Side-chain swaps in a nanobody against a DUF86 protein

The surface covered by the nanobody was a largely helical face of a DUF86 domain-containing protein from Burkholderiaceae. Helices and adjoining loops presented nonpolar side chains, among them methionine, valine and isoleucine, together with several acidic groups and a lysine.

Target sequence: MKGKEQRLPDYLGHMVEAIDRIGAYVGPMDKAGFVANMLVVDAVIRNIEVIGEASNKVRKHHRAFADEHPEVPWQGCYEMRSVVAHDYFKVDLDIVWETIKNDLPGMRRDVQALLDRLAREQGAAAPSSQGTGD

Starting nanobody: EVQLLESGGGEVQPGGSLRLSCAASGFQFGFINMSWYRQAPGKQREWVSVIRNSGSTEYAESVKGRFTISRDNAKNTLYLQMSSLRAEDTAVYYCAKYPPFVPDEPDYWGQGTLVTVKP

The predicted pose of the binder on its target:
Amino acid sequence: MKGKEQRLPDYLGHMVEAIDRIGAYVGPMDKAGFVANMLVVDAVIRNIEVIGEASNKVRKHHRAFADEHPEVPWQGCYEMRSVVAHDYFKVDLDIVWETIKNDLPGMRRDVQALLDRLAREQGAAAPSSQGTGD
Amino acid sequence: EVQLLESGGGEVQPGGSLRLSCAASGFQFGFINMSWYRQAPGKQREWVSVIRNSGSTEYAESVKGRFTISRDNAKNTLYLQMSSLRAEDTAVYYCAKYPPFVPDEPDYWGQGTLVTVKP
């Protein structure tokens, strides 16, 4: 695994999986329920960090790909990770909630579309594994 | 390399209107809360309005009903439509961006555009 130079589908898969975990953890909660449930908040924050780290790996190791696909907010995701890791006391959970509801669904769609395209391109030479589950 | 470039300032009569623009680059614009601040001569910089990545907005009491903040994420541009202008609105107006998740502390500012409401 670590000897492979082509890790792009793994990073994209990590982003999709983390977004899906956030959705599962939040479930049917409303904003008031989310803000009041620190166990769920902490689990969500952890997955925001996963999204940000994976996004940074794409920017760092697959820069041309990131530049070609500005519809995914690669740097913005890493900045989110930096804020929750380094400026946690400034974080407003109402804003985190709005990001989960308003930004993550669209980002999931865009990242999944890129994953599907990569699998199609590689499938022309060999069967690809689908990036579903863990 | 964050850049915020304001424009649209100028002189206007009381009761008049202006539209300010802020061209943004160097960050993921549609992902970020944005605001306008202003600073009158000899006074501290004060908050005017915020528009969040969700599209929700808030306004300082002194400008409610007269100013409208908006954004065009396709053009990476923040706007402030000002109407019913008063002498007290004379100030340098600044565009500001926030870090993700942070509501009260902008991390980057524009150079400002002057609005003068003449008697």
């Amino acid at each position: 695994m670590k000897g492979k130079e082509q890790r792009l589908p793994d990073y994209l898969g990590h982003m999709v999986e983390a977004i899906d975990r956030i959705g599962a953890y939040v479930g049917p909660m409303d904003k008031a329920g989310f803000v009041a449930n620190m166990l769920v908040v902490d689990a969500v924050i952890r997955n925001i960090e996963v999204i940000g780290e994976a996004s940074n790996k794409v920017r760092k190791h697959h820069r041309a790909f990131a530049d070609e696909h500005p519809e995914v907010p690669w740097q913005g995701c890493y900045e989110m990770r930096s804020v929750v890791a380094h400026d946690y006391f400034k974080v407003d959970l109402d804003i985190v909630w709005e990001t989960i509801k308003n930004d993550l669904p669209g980002m999931r769609r865009d990242v999944q579309a890129l994953l599907d395209r990569l699998a199609r391109e590689q499938g022309a030479a060999a069967p690809s594994s689908q990036g579903t589950g863990d | 390399e964050v850049q915020l470039l304001e424009s649209g300032g100028g002189e206007v009569q009381p009761g008049g209107s202006l539209r300010l623009s802020c061209a943004a680059s160097g960050f993921q614009f549609g992902f970020i809360n944005m605001s306008w601040y202003r600073q009158a001569p000899g006074k501290q910089r004060e908050w005017v309005s915020v528009i969040r990545n969700s599209g929700s907005t808030e306004y300082a009491e002194s400008v409610k009903g007269r100013f409208t903040i908006s954004r065009d994420n396709a053009k990476n541009t923040l706007y402030l439509q000002m109407s019913s202008l008063r002498a007290e609105d004379t100030a340098v107006y600044y565009c500001a961006k926030y870090p993700p998740f942070v509501p009260d502390e902008p991390d980057y500012w524009g150079q400002g555009t002057l609005v003068t409401v003449k008697p």

Residues are numbered sequentially along each chain, rather than by an antibody convention. At the start, the binder's CDR1 loop lay against target Pro73, Gly76, Met80 and Asp103, and CDR2 met target Glu98 and Asp103. CDR3 covered target Ile48 and residues between Glu79 and Thr99.

All structures here were modelled, and every effect on binding is a prediction drawn from them rather than a measurement. Each variant was made from, and compared with, the best design so far, called the incumbent.

1. The first variant changed binder glycine 30 to serine and valine 102 to isoleucine. Gly30 had no steady partner, while Val102 rested on target Lys90. With both swaps, the complex was predicted to form more readily. Ile102 reached target Val83 as well as Lys90, Ser30 grazed target Asp103, and binder Asn53 gained a hydrogen bond to target Thr99. Isoleucine's extra carbon may have improved the packing, although neither swap was tested alone. This variant became the incumbent.

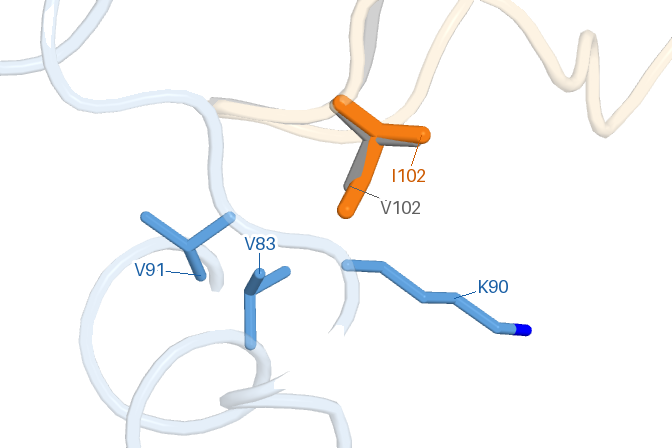
Valine 102 to isoleucine beside target Val83, Lys90 and Val91, with the old side chain gray, the new one orange and target residues blue. Only one of the repeated predictions is pictured each time, with dashes for its possible hydrogen bonds; the text goes by what most predictions agree on, which may be fewer bonds.

2. Binder proline 100 was changed to glycine, and isoleucine 102 to tyrosine. Pro100 had lain against target Glu79, Met80 and Val83, and Ile102 against target Val83 and Lys90. The computed result was far weaker binding, and the incumbent stayed. No reliable pose emerged. Glycine may have loosened CDR3, or tyrosine may have been too bulky for its place.

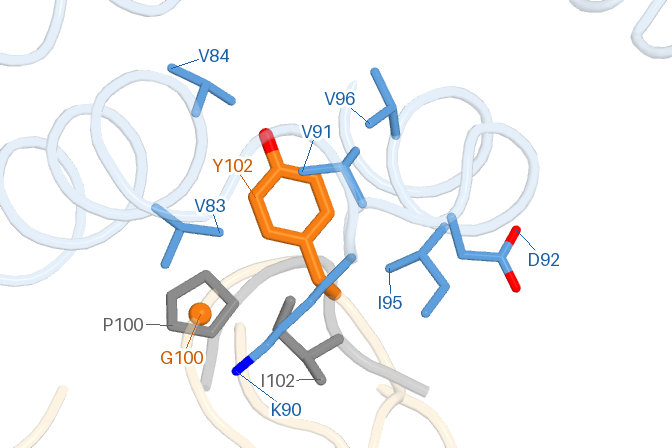
Proline 100 to glycine and isoleucine 102 to tyrosine, laid onto the incumbent's pose near target Val83, Lys90 and Ile95.

3. In CDR1, phenylalanine 31 was swapped to serine. Its ring had covered target Pro73, Gly76, Cys77, Met80 and Asp103. By the model's reckoning, this variant was a far weaker binder than the incumbent, and it was set aside. It could not be placed with confidence. Target Gly76, having no side chain, probably left room on the helix for a broad ring, a space that a small, polar serine could not fill.

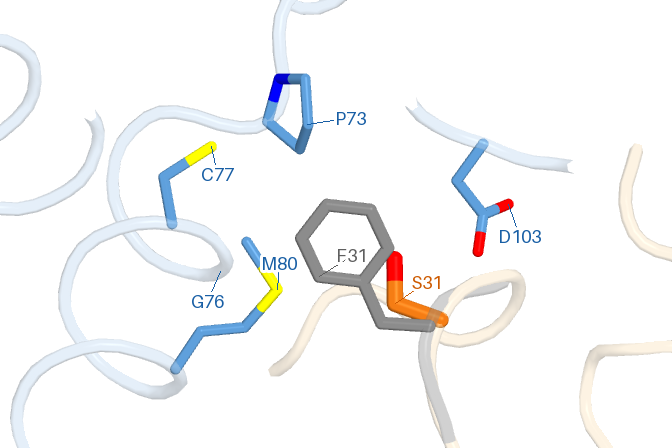
Phenylalanine 31 to serine, superimposed on the incumbent's pose with target Pro73, Gly76, Cys77, Met80 and Asp103.

4. This variant changed binder asparagine 53 to arginine and proline 100 to leucine. Asn53 had hydrogen-bonded to target Thr99, and Pro100 had touched target Glu79, Met80 and Val83. After these swaps, the complex was expected to form much less readily, so neither was kept. The new contacts were uncertain. Both replacements were larger, and either could have crowded the target's helices.

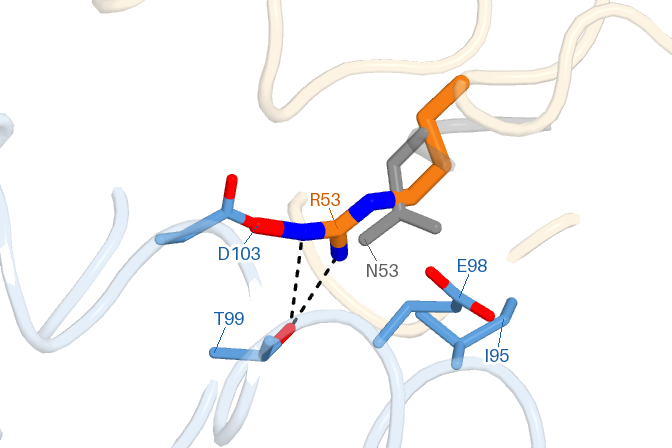
Asparagine 53 to arginine near target Ile95, Glu98, Thr99 and Asp103.

5. In CDR3, phenylalanine 101 was changed to tryptophan. Phe101 had nestled among target Ile48, Met80, Val83, Val84, Val91, Ile95, Val96 and Thr99, with a backbone-to-backbone hydrogen bond to target Asp92. Computation gave much weaker binding, and the incumbent stood. The variant had no dependable pose. Since tryptophan preserved aromatic character, the likely difficulty was fitting its larger ring system and polar NH into a snug, nonpolar pocket.

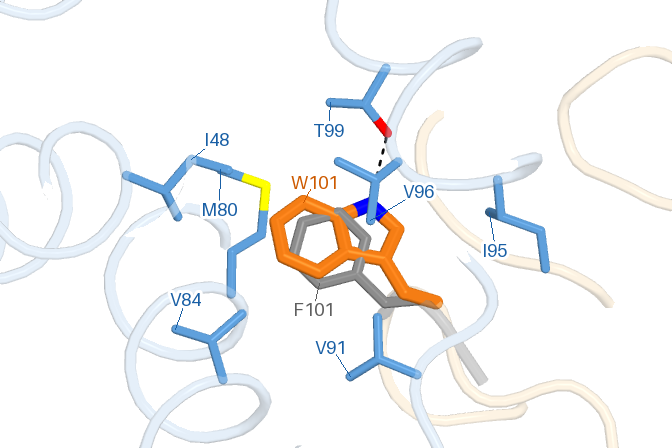
Phenylalanine 101 to tryptophan among target Ile48, Met80, Val84, Val91, Ile95, Val96 and Thr99.

6. Serine 54 in CDR2, which lay against target Glu98, was swapped to phenylalanine. The model judged this variant a weaker binder than the incumbent, and serine was retained. Phe54 still touched target Glu98 and found no additional partner. A large hydrophobic ring was probably a poorer neighbour for that carboxylate than a small hydroxyl group had been.

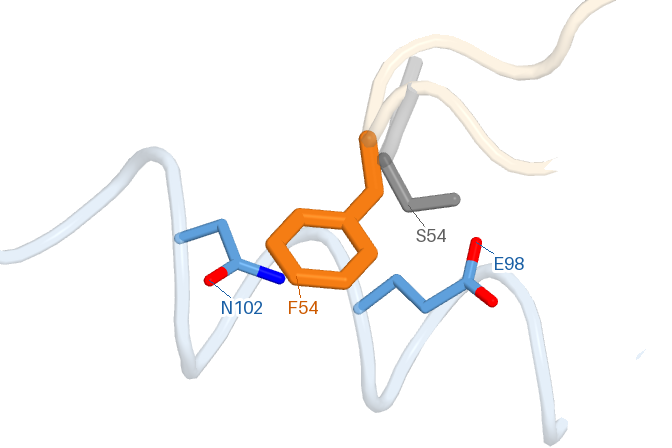
Serine 54 to phenylalanine beside target Glu98 and Asn102.

7. Binder phenylalanine 101 was changed to serine, and isoleucine 102 to asparagine. The ring had occupied the pocket around target Met80 and Val84, while Ile102 had met target Val83 and Lys90. With this pair, the complex was predicted to form far less readily, leaving the incumbent in place. No trustworthy arrangement was found. Two polar replacements presumably stripped CDR3 of much of its hydrophobic contact, though their shares could not be separated.

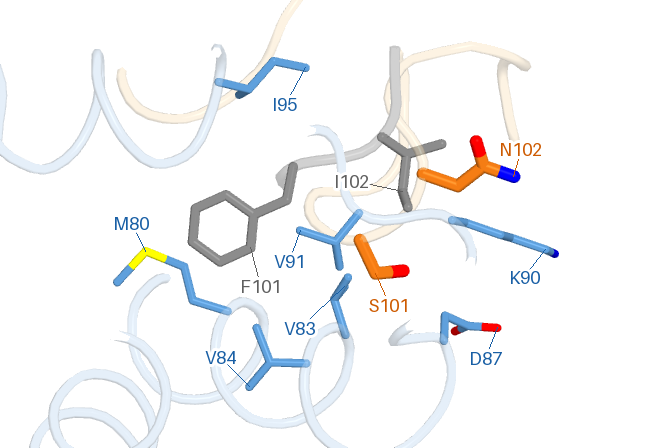
Phenylalanine 101 to serine and isoleucine 102 to asparagine, laid onto the incumbent's pose near target Met80, Val83, Val84 and Lys90.

8. The next swaps were binder phenylalanine 31 to tryptophan and proline 100 to valine. Phe31 had covered target Pro73, Gly76, Cys77, Met80 and Asp103, and Pro100 had met target Glu79, Met80 and Val83. The computed outcome was tighter binding. Both new residues kept the same partners, while binder Glu105 lost its packing against target Lys90 but retained their salt bridge. A broader ring or a branched valine may have fitted the same surface more closely, but neither could be credited alone. Both passed into the new incumbent.

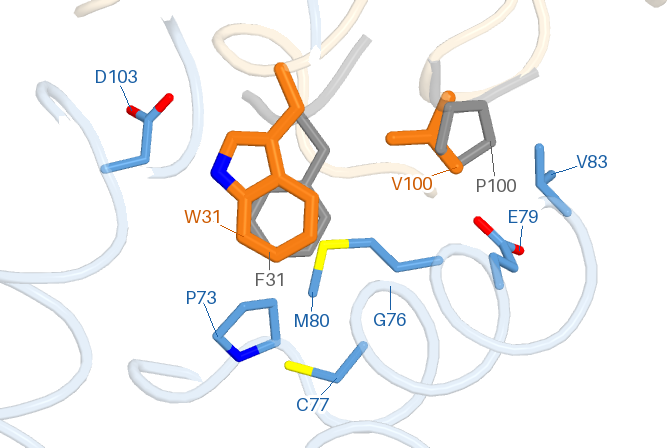
Phenylalanine 31 to tryptophan and proline 100 to valine against target Pro73, Gly76, Glu79, Met80 and Val83.

9. Binder isoleucine 102 and proline 103 were each changed to serine. Ile102 had leaned on target Val83 and Lys90, and Pro103 on target Asp92 and Ile95. In the model's estimate, the variant was a much weaker binder than the incumbent, and it was dropped. Ser102 only brushed target Lys90 and Ile95, and Ser103 scarcely reached the proline's former partners. Binder Asn53 lost the hydrogen bond it by then made to the backbone of target Ile95, binder Phe101 lost contact with target Val91, and binder Glu105 lost its salt bridge. These wider losses suggested that the replaced pair had helped seat the binder.

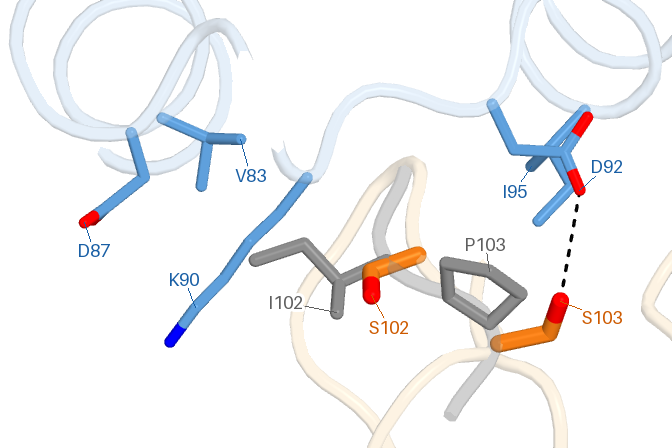
Isoleucine 102 and proline 103 to serines near target Val83, Lys90, Asp92 and Ile95.

10. This variant changed binder isoleucine 102 to leucine and glutamate 105 to arginine. Ile102 had touched target Val83 and Lys90, and Glu105 had formed a salt bridge with that lysine. Given both swaps, the complex was expected to form far less readily, and the incumbent remained. The pose was unresolved. Arginine may have repelled target Lys90, or leucine's different branching may have spoiled the fit.

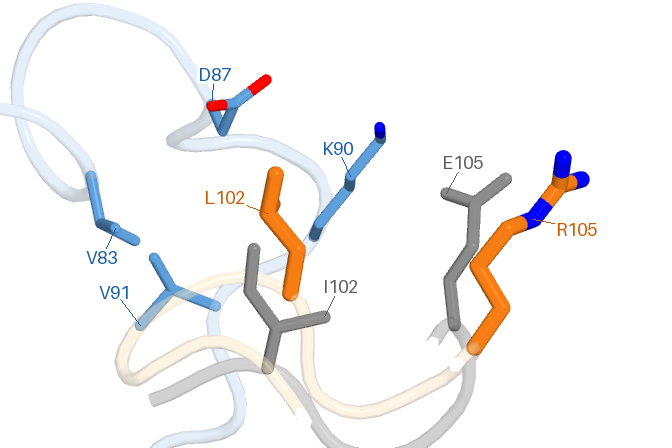
Isoleucine 102 to leucine and glutamate 105 to arginine, overlaid on the incumbent's pose with target Val83, Asp87, Lys90 and Val91.

11. Binder asparagine 33 was swapped to glutamate, and valine 100 to alanine. Asn33 had just skimmed target Ile95, whereas Val100 had rested on target Glu79, Met80 and Val83. Much weaker binding was computed, and both swaps were discarded. Contacts could not be assigned reliably. Alanine may have left a gap, or glutamate may have brought an unpaired charge against a nonpolar surface.

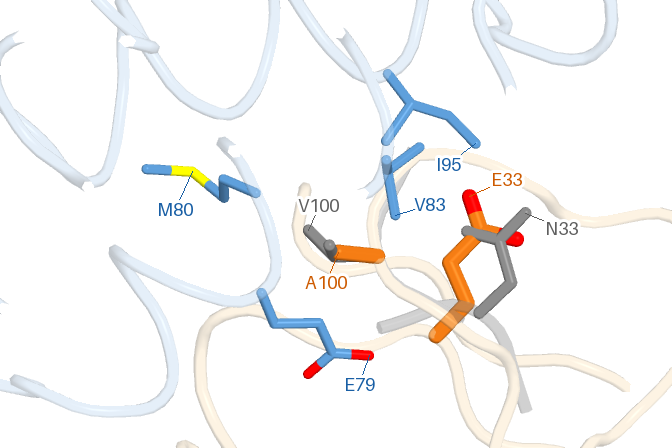
Asparagine 33 to glutamate and valine 100 to alanine near target Glu79, Met80, Val83 and Ile95.

12. Serine 30 in CDR1, in marginal contact with target Asp103, was changed to arginine. By the model's reckoning, this variant was about as good a binder as the incumbent. Arg30 formed a salt bridge with target Asp103, but the cost of displacing water and restraining a long side chain may have cancelled the attraction. The incumbent kept its serine.

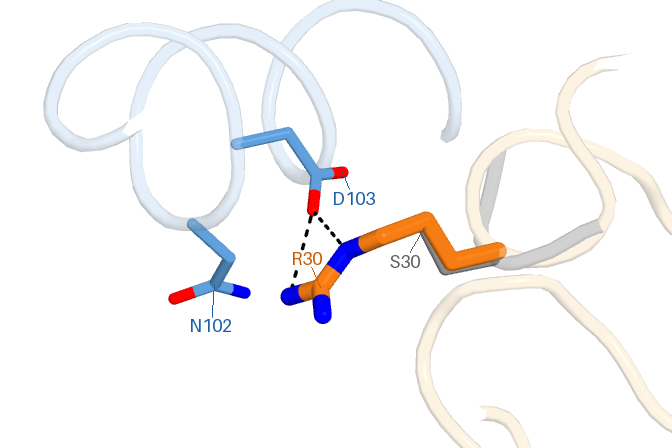
Serine 30 to arginine beside target Asn102 and Asp103.

13. Glutamate 105 in CDR3, the salt-bridge partner of target Lys90, was swapped to glycine. With this swap, the complex was predicted to form more readily. Gly105 made no lasting contact with the target, so its contacts did not explain the gain. Glycine's backbone freedom possibly let the loop settle with less strain. This variant became the incumbent.

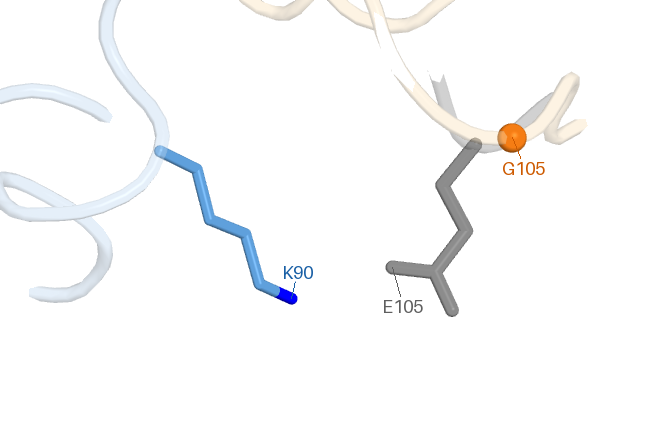
Glutamate 105 to glycine near target Lys90.

14. Binder glutamine 28 was changed to isoleucine, and tryptophan 31 to lysine. Gln28 had touched target Pro73, while Trp31 by now spanned target Pro73, Gly76, Cys77, Met80, Asp103 and Met107. The calculation gave far weaker binding, and the incumbent was retained. No convincing pose resulted. Loss of the ring was a plausible cause, in keeping with variant 3, although the swap at position 28 could also have contributed.

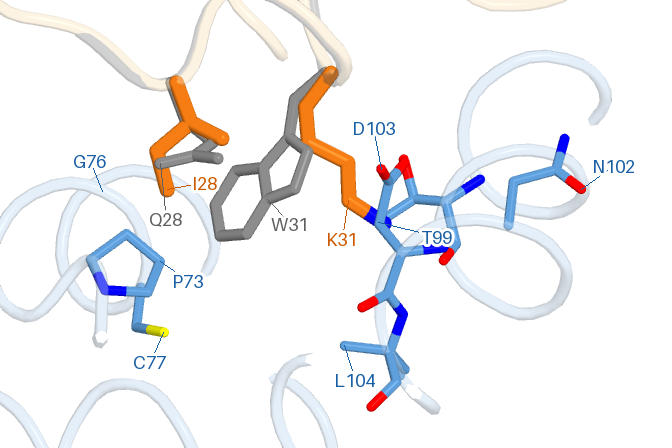
Glutamine 28 to isoleucine and tryptophan 31 to lysine, laid onto the incumbent's pose near target Pro73, Gly76, Cys77 and Asp103.

15. Binder serine 30 was changed to glycine, and phenylalanine 101 to methionine. In the incumbent, Ser30 hydrogen-bonded to target Asp103, and Phe101 filled the pocket around target Ile48, Met80 and Val84. The model rated this variant a far weaker binder than the incumbent, and neither swap was carried forward. Its placement remained in doubt. Flexible methionine may have been a poor substitute for a flat, rigid ring, and removing the serine's hydrogen bond may have added to the cost.

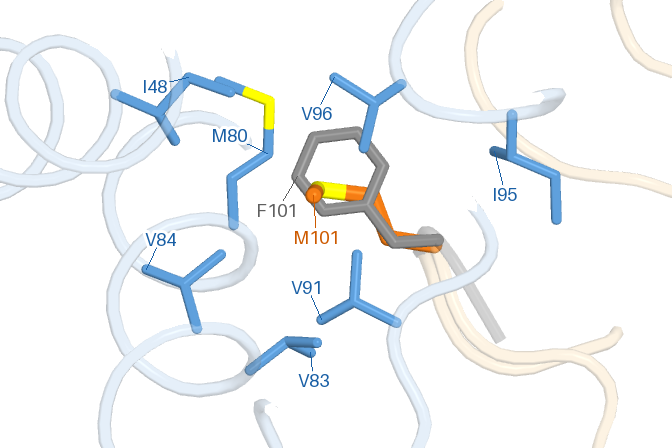
Phenylalanine 101 to methionine among target Ile48, Met80, Val83, Val84, Val91, Ile95 and Val96.

The best design overall was variant 13, which carried glycine 30 to serine, phenylalanine 31 to tryptophan, proline 100 to valine, valine 102 to isoleucine and glutamate 105 to glycine. It was predicted to bind far better than the starting nanobody, with moderate confidence in the modelled interface.

Final nanobody: EVQLLESGGGEVQPGGSLRLSCAASGFQFSWINMSWYRQAPGKQREWVSVIRNSGSTEYAESVKGRFTISRDNAKNTLYLQMSSLRAEDTAVYYCAKYPVFIPDGPDYWGQGTLVTVKP

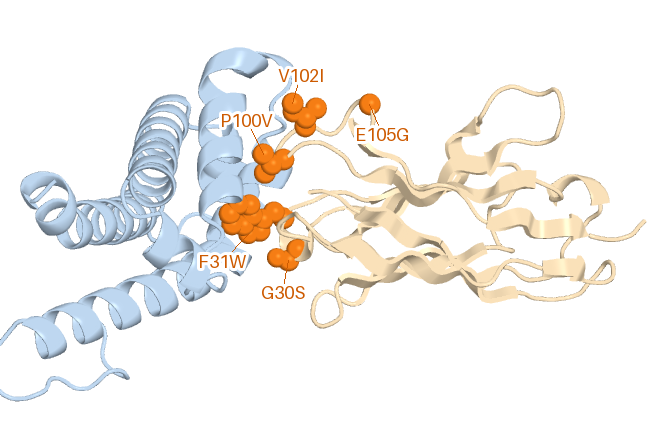
The whole final complex, with the target pale blue, the binder pale orange and side chains that differ from the start as orange spheres.

Against this target, the predictions favored a binder with two aromatic anchors. At position 101 they preferred phenylalanine, enclosed by target Ile48, Met80, Val83, Val84, Val91, Val96 and Thr99 and hydrogen-bonded through its backbone to target Asp92. At position 31 they favored a broad ring, tryptophan in the best design, over target Pro73, Gly76, Cys77 and Met80.

Around the CDR3 anchor, the favored combination was compact and nonpolar: Val100 against target Glu79, Met80 and Val83, Ile102 against target Val83 and Lys90, and Pro103 against target Asp92 and Ile95. These preferences were less certain because they came from paired swaps. Small polar binder residues completed the interface, with Ser30 bonding to target Asp103, Asn53 bonding to the backbone of target Ile95, and Ser54 lying beside target Glu98. Salt bridges offered little in the models, since adding one at binder position 30 brought no clear gain, and glycine was preferred to the bridging glutamate at 105.

The predictions argued against losing the ring at binder position 31, enlarging the ring at 101, placing a bulky hydrophobic group at 54, and trading the nonpolar run of CDR3 for small polar side chains.